# Mutations in an antibody Fv against virulence-associated protein D

The surface covered by this antibody Fv was mostly helical. The target, a bacterial putative virulence-associated protein D, presented one helix rich in charged and polar side chains, flanked by loops, a bit of strand and the end of another helix.

Target: MSSQVLHQELITPPIAYSLNFNRFTNQREVGRVYAIAFDMDIESLKQNYGDPYNNAYAEIRKVLQSHGFSPQQGSVYFGDSTVNAVTCVLAAQDLAKKLPWFAESVRDIRMLRIEEFNDLGPAVQSG

Starting Fv: VH: QVQLVQSGAEVKKPGASVKVSCKASGYTFTLYNINWMRQAPGQGLEWMGWINPGLGRATYADKFQGRVTFTLDTSISTAYMELSRLRSDDTAVYYCARELNVKKDEEYWGQGTLVTVSS VL: DVVMTQSPLSLPVTLGQPASISCRSSQSLLDDQGLNELHWYLQKPGQSPQLLIYLASNRASGVPDRFSGSGSGTDFTLKISRVEAEDVGVYYCMQDFQEPYTFGQGTKLEIK

This is the structural model for those sequences.
Amino acid sequence: MSSQVLHQELITPPIAYSLNFNRFTNQREVGRVYAIAFDMDIESLKQNYGDPYNNAYAEIRKVLQSHGFSPQQGSVYFGDSTVNAVTCVLAAQDLAKKLPWFAESVRDIRMLRIEEFNDLGPAVQSG
Amino acid sequence: QVQLVQSGAEVKKPGASVKVSCKASGYTFTLYNINWMRQAPGQGLEWMGWINPGLGRATYADKFQGRVTFTLDTSISTAYMELSRLRSDDTAVYYCARELNVKKDEEYWGQGTLVTVSS
Amino acid sequence: DVVMTQSPLSLPVTLGQPASISCRSSQSLLDDQGLNELHWYLQKPGQSPQLLIYLASNRASGVPDRFSGSGSGTDFTLKISRVEAEDVGVYYCMQDFQEPYTFGQGTKLEIK
């Protein structure tokens, strides 16, 4: 039940939209970005993957990059223009399929729809 | 035993196309990306792109975009690289390689395929 | 594109002596997890490249312990503690931190 319910929810994603410039607003079109964010349980990684457990992240990165995702910060990956909600589901399934230790070691994995991505580095550097 | 066996050497004229095959054995073909590289005579290595055999998704280095196509026949565990509009500076040995298995410390390369482009 | 610069490009070495090869990247290869996406290959004469070191410092399967890799960020070193005749060939560093993946120019190791 839960996997079918989750699958159905992910197959019927929110209405995708793009912000198009209106001739009266002078705003630029903002493309939609889908992202995957995950958090690994380090103790589970040590047990299921082994040492050095950090090498596990190299394997995750390769799988996600093969689906059109690029690393941003920490364990957050942004999809390119070909990536949609279905791509995110397929990438998550592929992680579990290709990496037999992944499902038992992940604490959390989420699909995000990013409306804005702004650099706040200057804000913390001021003063 | 993991093996990647490539098709034999080819001689082509400028403007033609070439299709190199890479037959994989000894592992589950759909679980690892295949990278394609080339090496001109006496020169270094150059990455051309990769293909994901589970999805059929491919990425090409910008230099080759529009001239190279990666394809698959998963029923025979074989990857293909086709390069079109050949020029003399496409003369090289072309390699396929299965991506690194980090946990097992293993990466496997095909034996290489010499493609000679001459008038 | 990330430019990979090796030095020296030619490395004549006496048998049994150490050898050291440098690789510098035009940008950091260190990711947020502390991994350096830098790998070393040996191409022996007439052969395909073979992996020696992955993620800067891990020896690939079957690689003798006289090979070691070190470095982080933009500067990496491959060391051979005692060069043997079978070590002859061209050594390449390679990054897969970002596409396009790129190789250094190669370092040809020869016995003098």
């Amino acid at each position: 039940m839960s996997s079918q319910v989750l699958h159905q929810e992910l197959i019927t994603p929110p209405i995708a939209y793009s912000l198009n410039f209106n001739r009266f607003t002078n705003q630029r079109e903002v493309g939609r970005v889908y992202a995957i964010a995950f958090d690994m349980d380090i103790e589970s990684l040590k047990q299921n993957y082994g040492d050095p457990y950090n090498n596990a992240y190299a394997e995750i990165r390769k799988v996600l990059q093969s689906h059109g995702f690029s690393p941003q910060q920490g364990s957050v990956y942004f999809g390119d223009s070909t990536v949609n909600a279905v791509t995110c589901v397929l990438a998550a399934q592929d992680l579990a399929k290709k990496l037999p230790w992944f499902a038992e070691s992940v604490r959390d994995i989420r699909m995000l729809r990013i409306e804005e991505f702004n650099d706040l580095g200057p804000a913390v550097q001021s003063g | 035993q993991v093996q990647l066996v490539q098709s034999g050497a080819e001689v082509k004229k400028p403007g033609a196309s070439v299709k190199v095959s890479c037959k994989a054995s000894g592992y589950t073909f759909t679980l690892y990306n295949i990278n394609w590289m080339r090496q001109a005579p006496g020169q270094g290595l150059e990455w051309m792109g990769w293909i994901n055999p589970g999805l059929g998704r491919a990425t090409y280095a910008d230099k080759f975009q529009g001239r190279v196509t990666f394809t698959l026949d998963t029923s025979i565990s074989t990857a293909y690289m086709e390069l079109s509009r050949l020029r003399s500076d496409d003369t090289a040995v072309y390699y396929c390689a299965r991506e690194l298995n980090v946990k097992k410390d293993e990466e496997y390369w095909g034996q290489g395929t010499l493609v000679t482009v001459s008038s | 594109d990330v430019v990979m610069t090796q030095s020296p490009l030619s490395l004549p070495v006496t048998l049994g002596q150490p050898a050291s090869i440098s690789c510098r990247s035009s940008q950091s290869l260190l990711d947020d997890q502390g991994l350096n996406e830098l790998h070393w290959y040996l191409q022996k004469p007439g052969q395909s490249p073979q992996l020696l070191i992955y993620l800067a410092s891990n020896r690939a399967s079957g690689v003798p312990d006289r090979f070691s890799g070190s470095g982080s960020g933009t500067d990496f070193t491959l060391k051979i503690s005692r060069v043997e005749a079978e070590d002859v060939g061209v050594y390449y560093c390679m990054q897969d931190f970002q596409e396009p993946y790129t190789f250094g120019q190669g370092t040809k190791l020869e016995i003098k």

All structures and outcomes here were computed, and none was measured at the bench. H: and L: mark the Fv's heavy and light chains, and unprefixed residues belong to the target. Numbering is sequential along each chain. Each mutant was built on and compared with the reference, the best design up to that point.

## L:Q33H

In CDR-L1, L:Gln33 lay against Tyr57 and hydrogen-bonded to Ser75 and, through its backbone, to Asn54. With histidine there, the modelled complex appeared far more stable, and this mutant became the reference.

The histidine kept the same partners. Farther away, H:Asn33 gained a hydrogen bond to Lys98, H:Asn52 gained one to Asp94, and H:Trp50 met Lys62. A less flexible side chain may have steadied the loop, but the local contacts did not explain so large a gain.

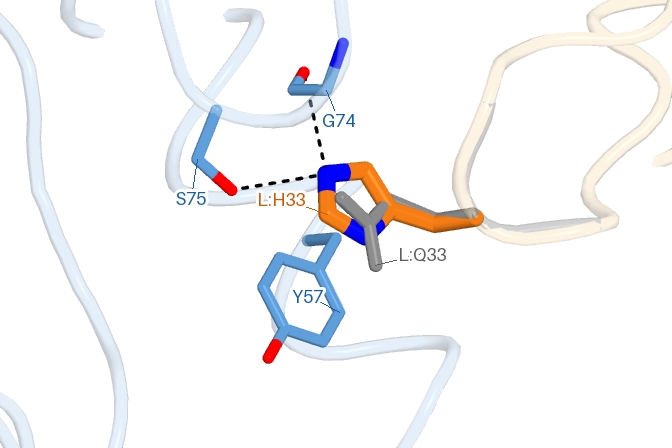
L:Q33H beside Tyr57, Gly74 and Ser75, with the old side chain gray, the new one orange and target residues blue. Here and below, any dashes link polar atoms that lie close in one sampled model; only those that persist from model to model count as bonds in the text.

## H:V102A

H:Val102 in CDR-H3 rested on Asn55 and Glu59. Shortening it to alanine left predicted engagement comparable, so the reference stood.

Alanine lost Asn55 but stayed against Glu59, adding a hydrogen bond from its own backbone. L:Leu55 picked up Asn55, which may have compensated.

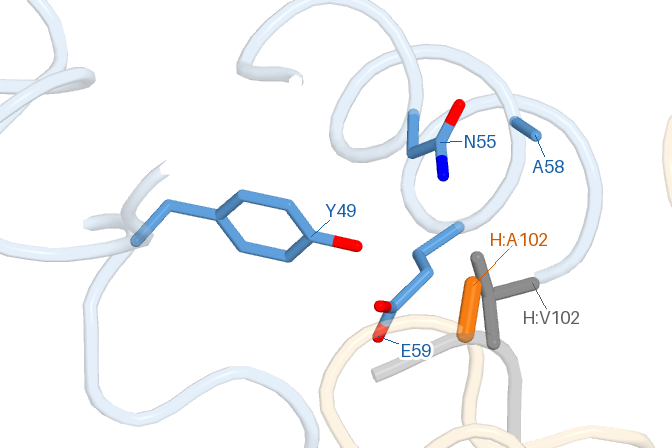
H:V102A with Tyr49, Asn55, Ala58 and Glu59.

## L:E37Y

L:Glu37 in CDR-L1 formed a salt bridge with Arg61. The tyrosine mutant was expected to bind more tightly, and it was carried forward.

The ring lay against Ala58 and Arg61, while the heavy-chain contacts that had arrived with L:Q33H disappeared. Covering the alanine methyl and the long arginine side chain was probably worth more than an ion pair competing with water.

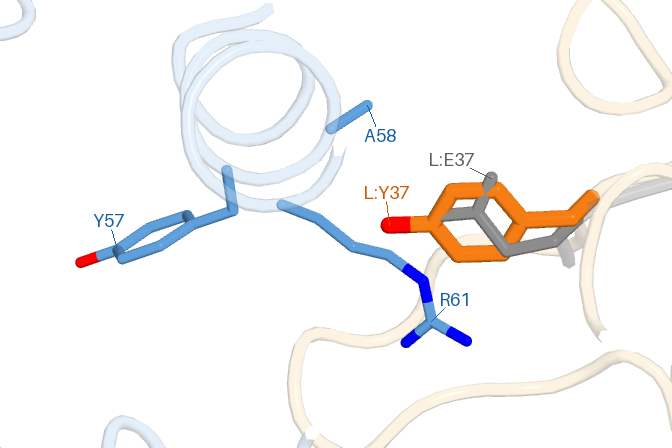
L:E37Y with Tyr57, Ala58 and Arg61.

## H:L100Y + L:D32I

H:Leu100 in CDR-H3 only grazed Lys62, while L:Asp32 in CDR-L1 sat against Gly74 and hydrogen-bonded to its backbone. Mutating both lowered predicted affinity, and neither change was kept.

Tyrosine leaned on Lys62. Isoleucine still touched Gly74, but its side chain could not hydrogen-bond, and a bond that L:His33 had by then formed to the Gly74 backbone also went. Leaving that backbone unpaired may have hurt, though the mutations' effects could not be separated.

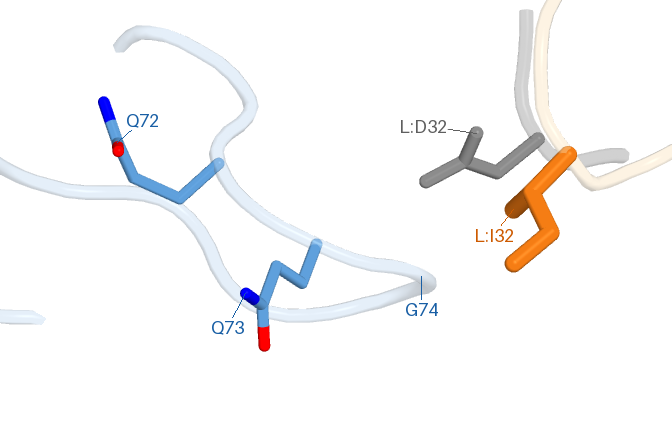
L:D32I with Gln72, Gln73 and Gly74.

## L:D32Y

L:Asp32, the partner of Gly74, was next changed alone. Tyrosine was predicted to be neutral for binding, and aspartate stayed.

The ring spread along Gln72, Gln73 and Gly74, and the hydrogen bond moved to the Gln72 backbone. It looked like an even trade, suggesting that this position did not need a negative charge.

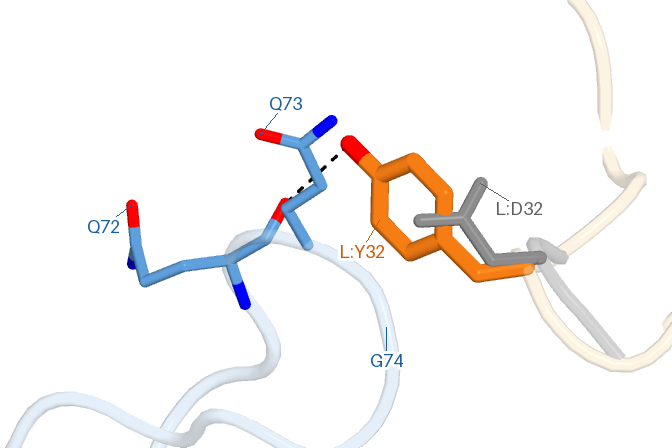
L:D32Y with Gln72, Gln73 and Gly74.

## L:L35F

L:Leu35 in CDR-L1 nestled among Asn54, Asn55, Tyr57 and Ala58 at the start of the central helix. Carrying phenylalanine, the computed complex appeared far less stable, so leucine was retained.

The ring reached only Asn54 and Asn55. L:His33 lost its hydrogen bonds to Asn54 and Gly74, and H:Lys103 its backbone bond to Glu59, although new bonds formed to Gln65 and His67. The larger side chain probably could not seat itself and displaced its neighbours.

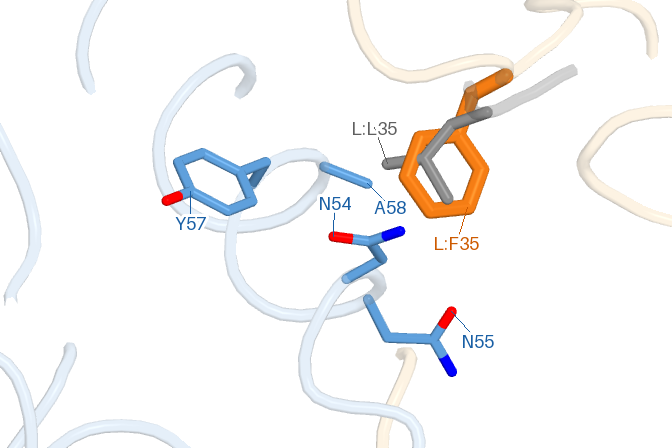
L:L35F with Asn54, Asn55, Tyr57 and Ala58.

## H:R57F + L:D32H

H:Arg57 in CDR-H2 lay on His67, formed a salt bridge with Asp80, and hydrogen-bonded to Thr82 and the Ser66 backbone; L:Asp32 held Gly74. With both replaced, predicted engagement was greatly reduced, and the pair was dropped.

Phenylalanine touched only Gly68, whereas histidine preserved the Gly74 bond and added contact with Gln73. Loss of the arginine's polar network was the likelier cause, although neither mutation was tested alone.

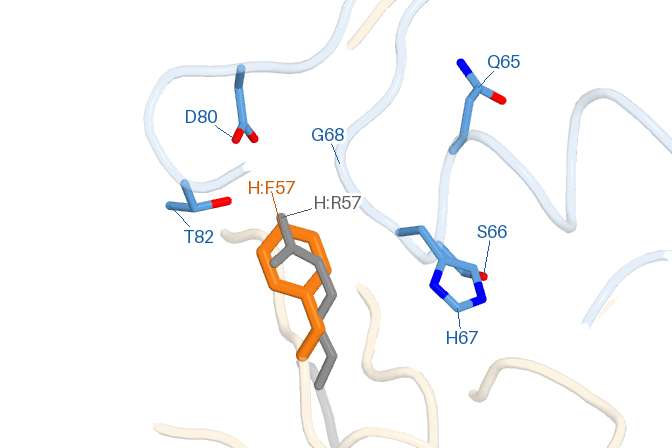
H:R57F with Gln65, Ser66, His67, Gly68, Asp80 and Thr82.

## L:L35Y

Tyrosine replaced L:Leu35 in its niche among Asn54, Asn55, Tyr57 and Ala58. This mutant was expected to bind far more weakly, and the reference was unchanged.

The Fv could not be placed reliably on the target, so there were no new contacts to interpret. Together with the phenylalanine result, this suggested too little room for an aromatic ring.

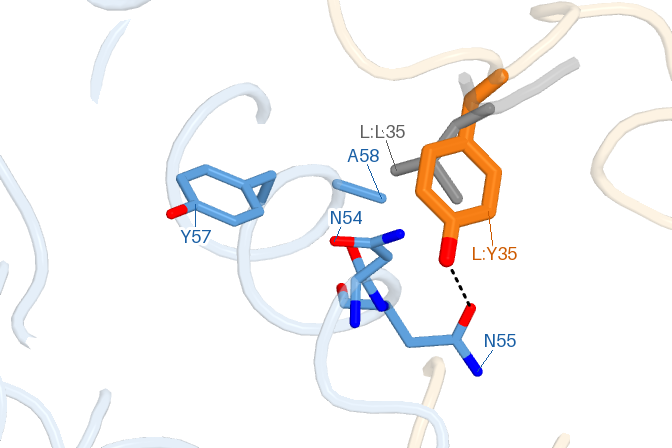
L:L35Y with Asn54, Asn55, Tyr57 and Ala58.

## H:L55N

H:Leu55 in CDR-H2 leaned on His67 at the far end of the central helix. Asparagine brought a gain in predicted affinity and entered the reference.

It hydrogen-bonded to His67 and the Ser66 backbone. Nearby, H:Asn52 engaged Ser66 more fully and H:Arg57 reached Gly68. Helix ends expose unpaired backbone groups, which plausibly made a small amide a better partner than leucine.

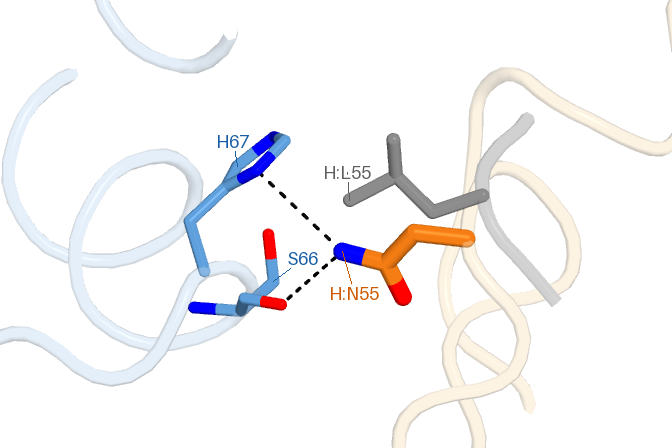
H:L55N with Ser66 and His67.

## H:E99D

H:Glu99 in CDR-H3 made only marginal contact with Lys62. Shortening it to aspartate was computed to be binding-neutral, and glutamate remained.

Aspartate settled against Lys62 and formed a salt bridge with it. The cost of stripping water from both charges may have cancelled their attraction.

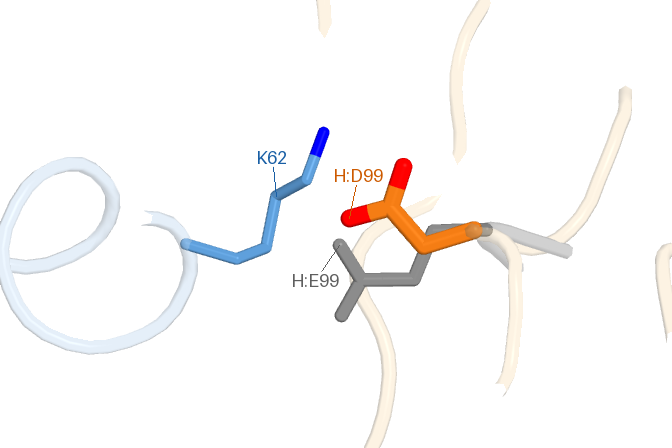
H:E99D with Lys62.

## H:V102W

H:Val102, still on Asn55 and Glu59, was enlarged to tryptophan. The modelled complex appeared about as stable as the reference, which kept its valine.

The indole covered Ala58 and Glu59, and L:Asn58 gained a hydrogen bond to Asn55, but H:Lys103 lost its hold on Tyr49 and Glu59. Gains and losses apparently balanced, as they had with alanine.

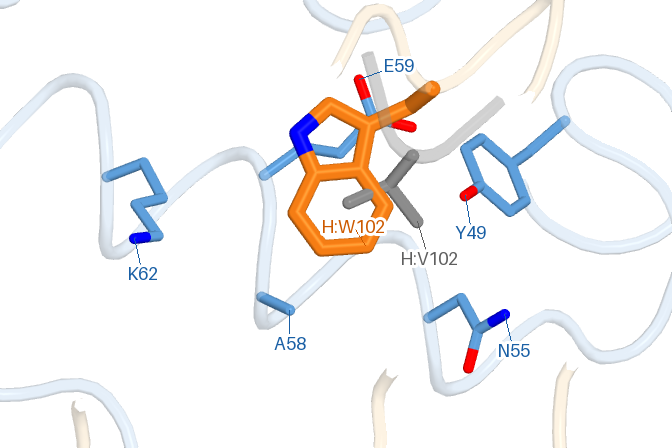
H:V102W with Tyr49, Asn55, Ala58, Glu59 and Lys62.

## H:L31M + H:D105G

H:Leu31 in CDR-H1 touched Lys98, while H:Asp105 in CDR-H3 had no lasting contact with the target. Together the mutations improved predicted engagement, and both were carried forward.

Methionine spanned Lys97 and Lys98, glycine made no persistent contact, and L:Asn58 bonded to Asn55. The flexible methionine may have suited the lysines' aliphatic stems, or glycine may have relaxed CDR-H3; the credit could not be divided.

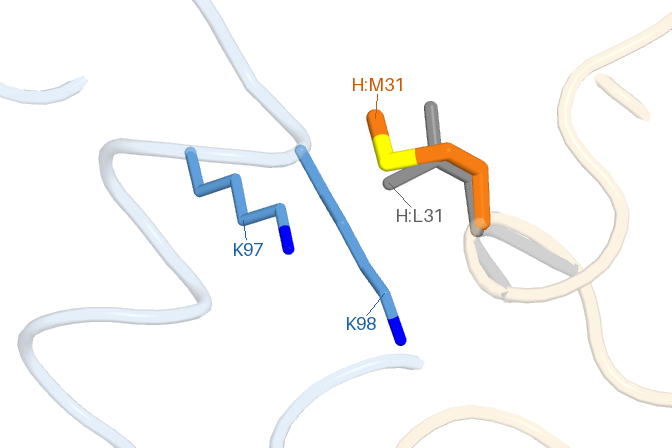
H:L31M with Lys97 and Lys98.

## L:Y37W

L:Tyr37 covered Ala58 and Arg61. The tryptophan mutant was expected to bind about as tightly, so tyrosine stayed.

Tryptophan kept both partners and extended to Lys62, which H:Glu99 and H:Val102 also engaged. In exchange, H:Leu100 lost its backbone bond to Lys62, L:Leu35 left Asn55, and L:Leu55 left Ala58. Either aromatic seemed to serve, with the extra bulk merely redistributing contacts.

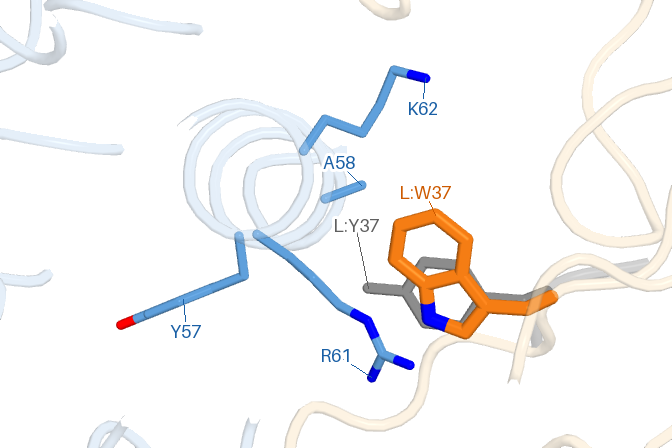
L:Y37W with Tyr57, Ala58, Arg61 and Lys62.

## L:H33Y

L:His33 lay against Tyr57 and hydrogen-bonded to Asn54, Gly74 and Ser75. Tyrosine was neutral for predicted binding and was not adopted.

It preserved the Asn54, Tyr57 and Ser75 contacts and added a bond to the Ser75 backbone, but touched Gly74 without bonding to it. Both polar rings appeared able to do the same job.

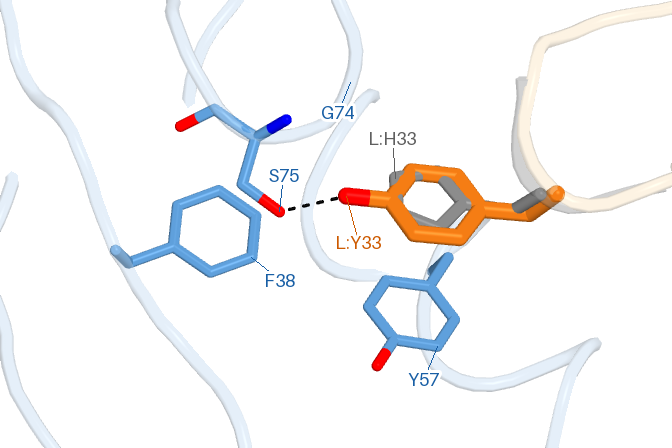
L:H33Y with Phe38, Tyr57, Gly74 and Ser75.

## H:L31M + H:L55N + H:D105G + L:Q33H + L:E37Y

This combination was the best of the series. It ranked far above the starting Fv, and its interface was predicted with confidence.

Final Fv: VH: QVQLVQSGAEVKKPGASVKVSCKASGYTFTMYNINWMRQAPGQGLEWMGWINPGNGRATYADKFQGRVTFTLDTSISTAYMELSRLRSDDTAVYYCARELNVKKGEEYWGQGTLVTVSS VL: DVVMTQSPLSLPVTLGQPASISCRSSQSLLDDHGLNYLHWYLQKPGQSPQLLIYLASNRASGVPDRFSGSGSGTDFTLKISRVEAEDVGVYYCMQDFQEPYTFGQGTKLEIK

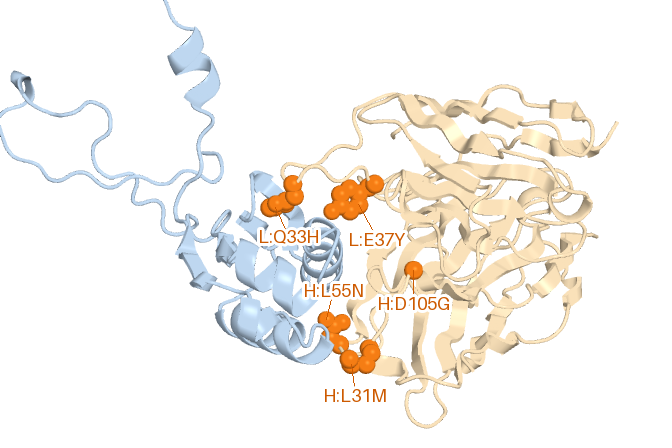
The whole final complex, with the target pale blue, the Fv pale orange and side chains that differ from the start as orange spheres.

In CDR-L1, the predictions favored a hydrogen-bonding ring at L:33 beside Tyr57 and Ser75, leucine at L:35 against the start of the helix, and an aromatic at L:37 over Ala58 and Arg61. At L:32, aspartate and tyrosine, each bonding to the target's backbone, served about equally well.

In the heavy chain, they favored a small amide at H:55 for Ser66 and His67. On the evidence of paired mutations only, they also favored keeping H:Arg57 beside Asp80 and Thr82, and combining H:Met31 with H:Gly105. Changing the size of H:102 or adding a salt bridge from H:99 brought no clear benefit. They argued most directly against an aromatic ring at L:35 and, less certainly, against purely hydrophobic replacements at H:57 and L:32.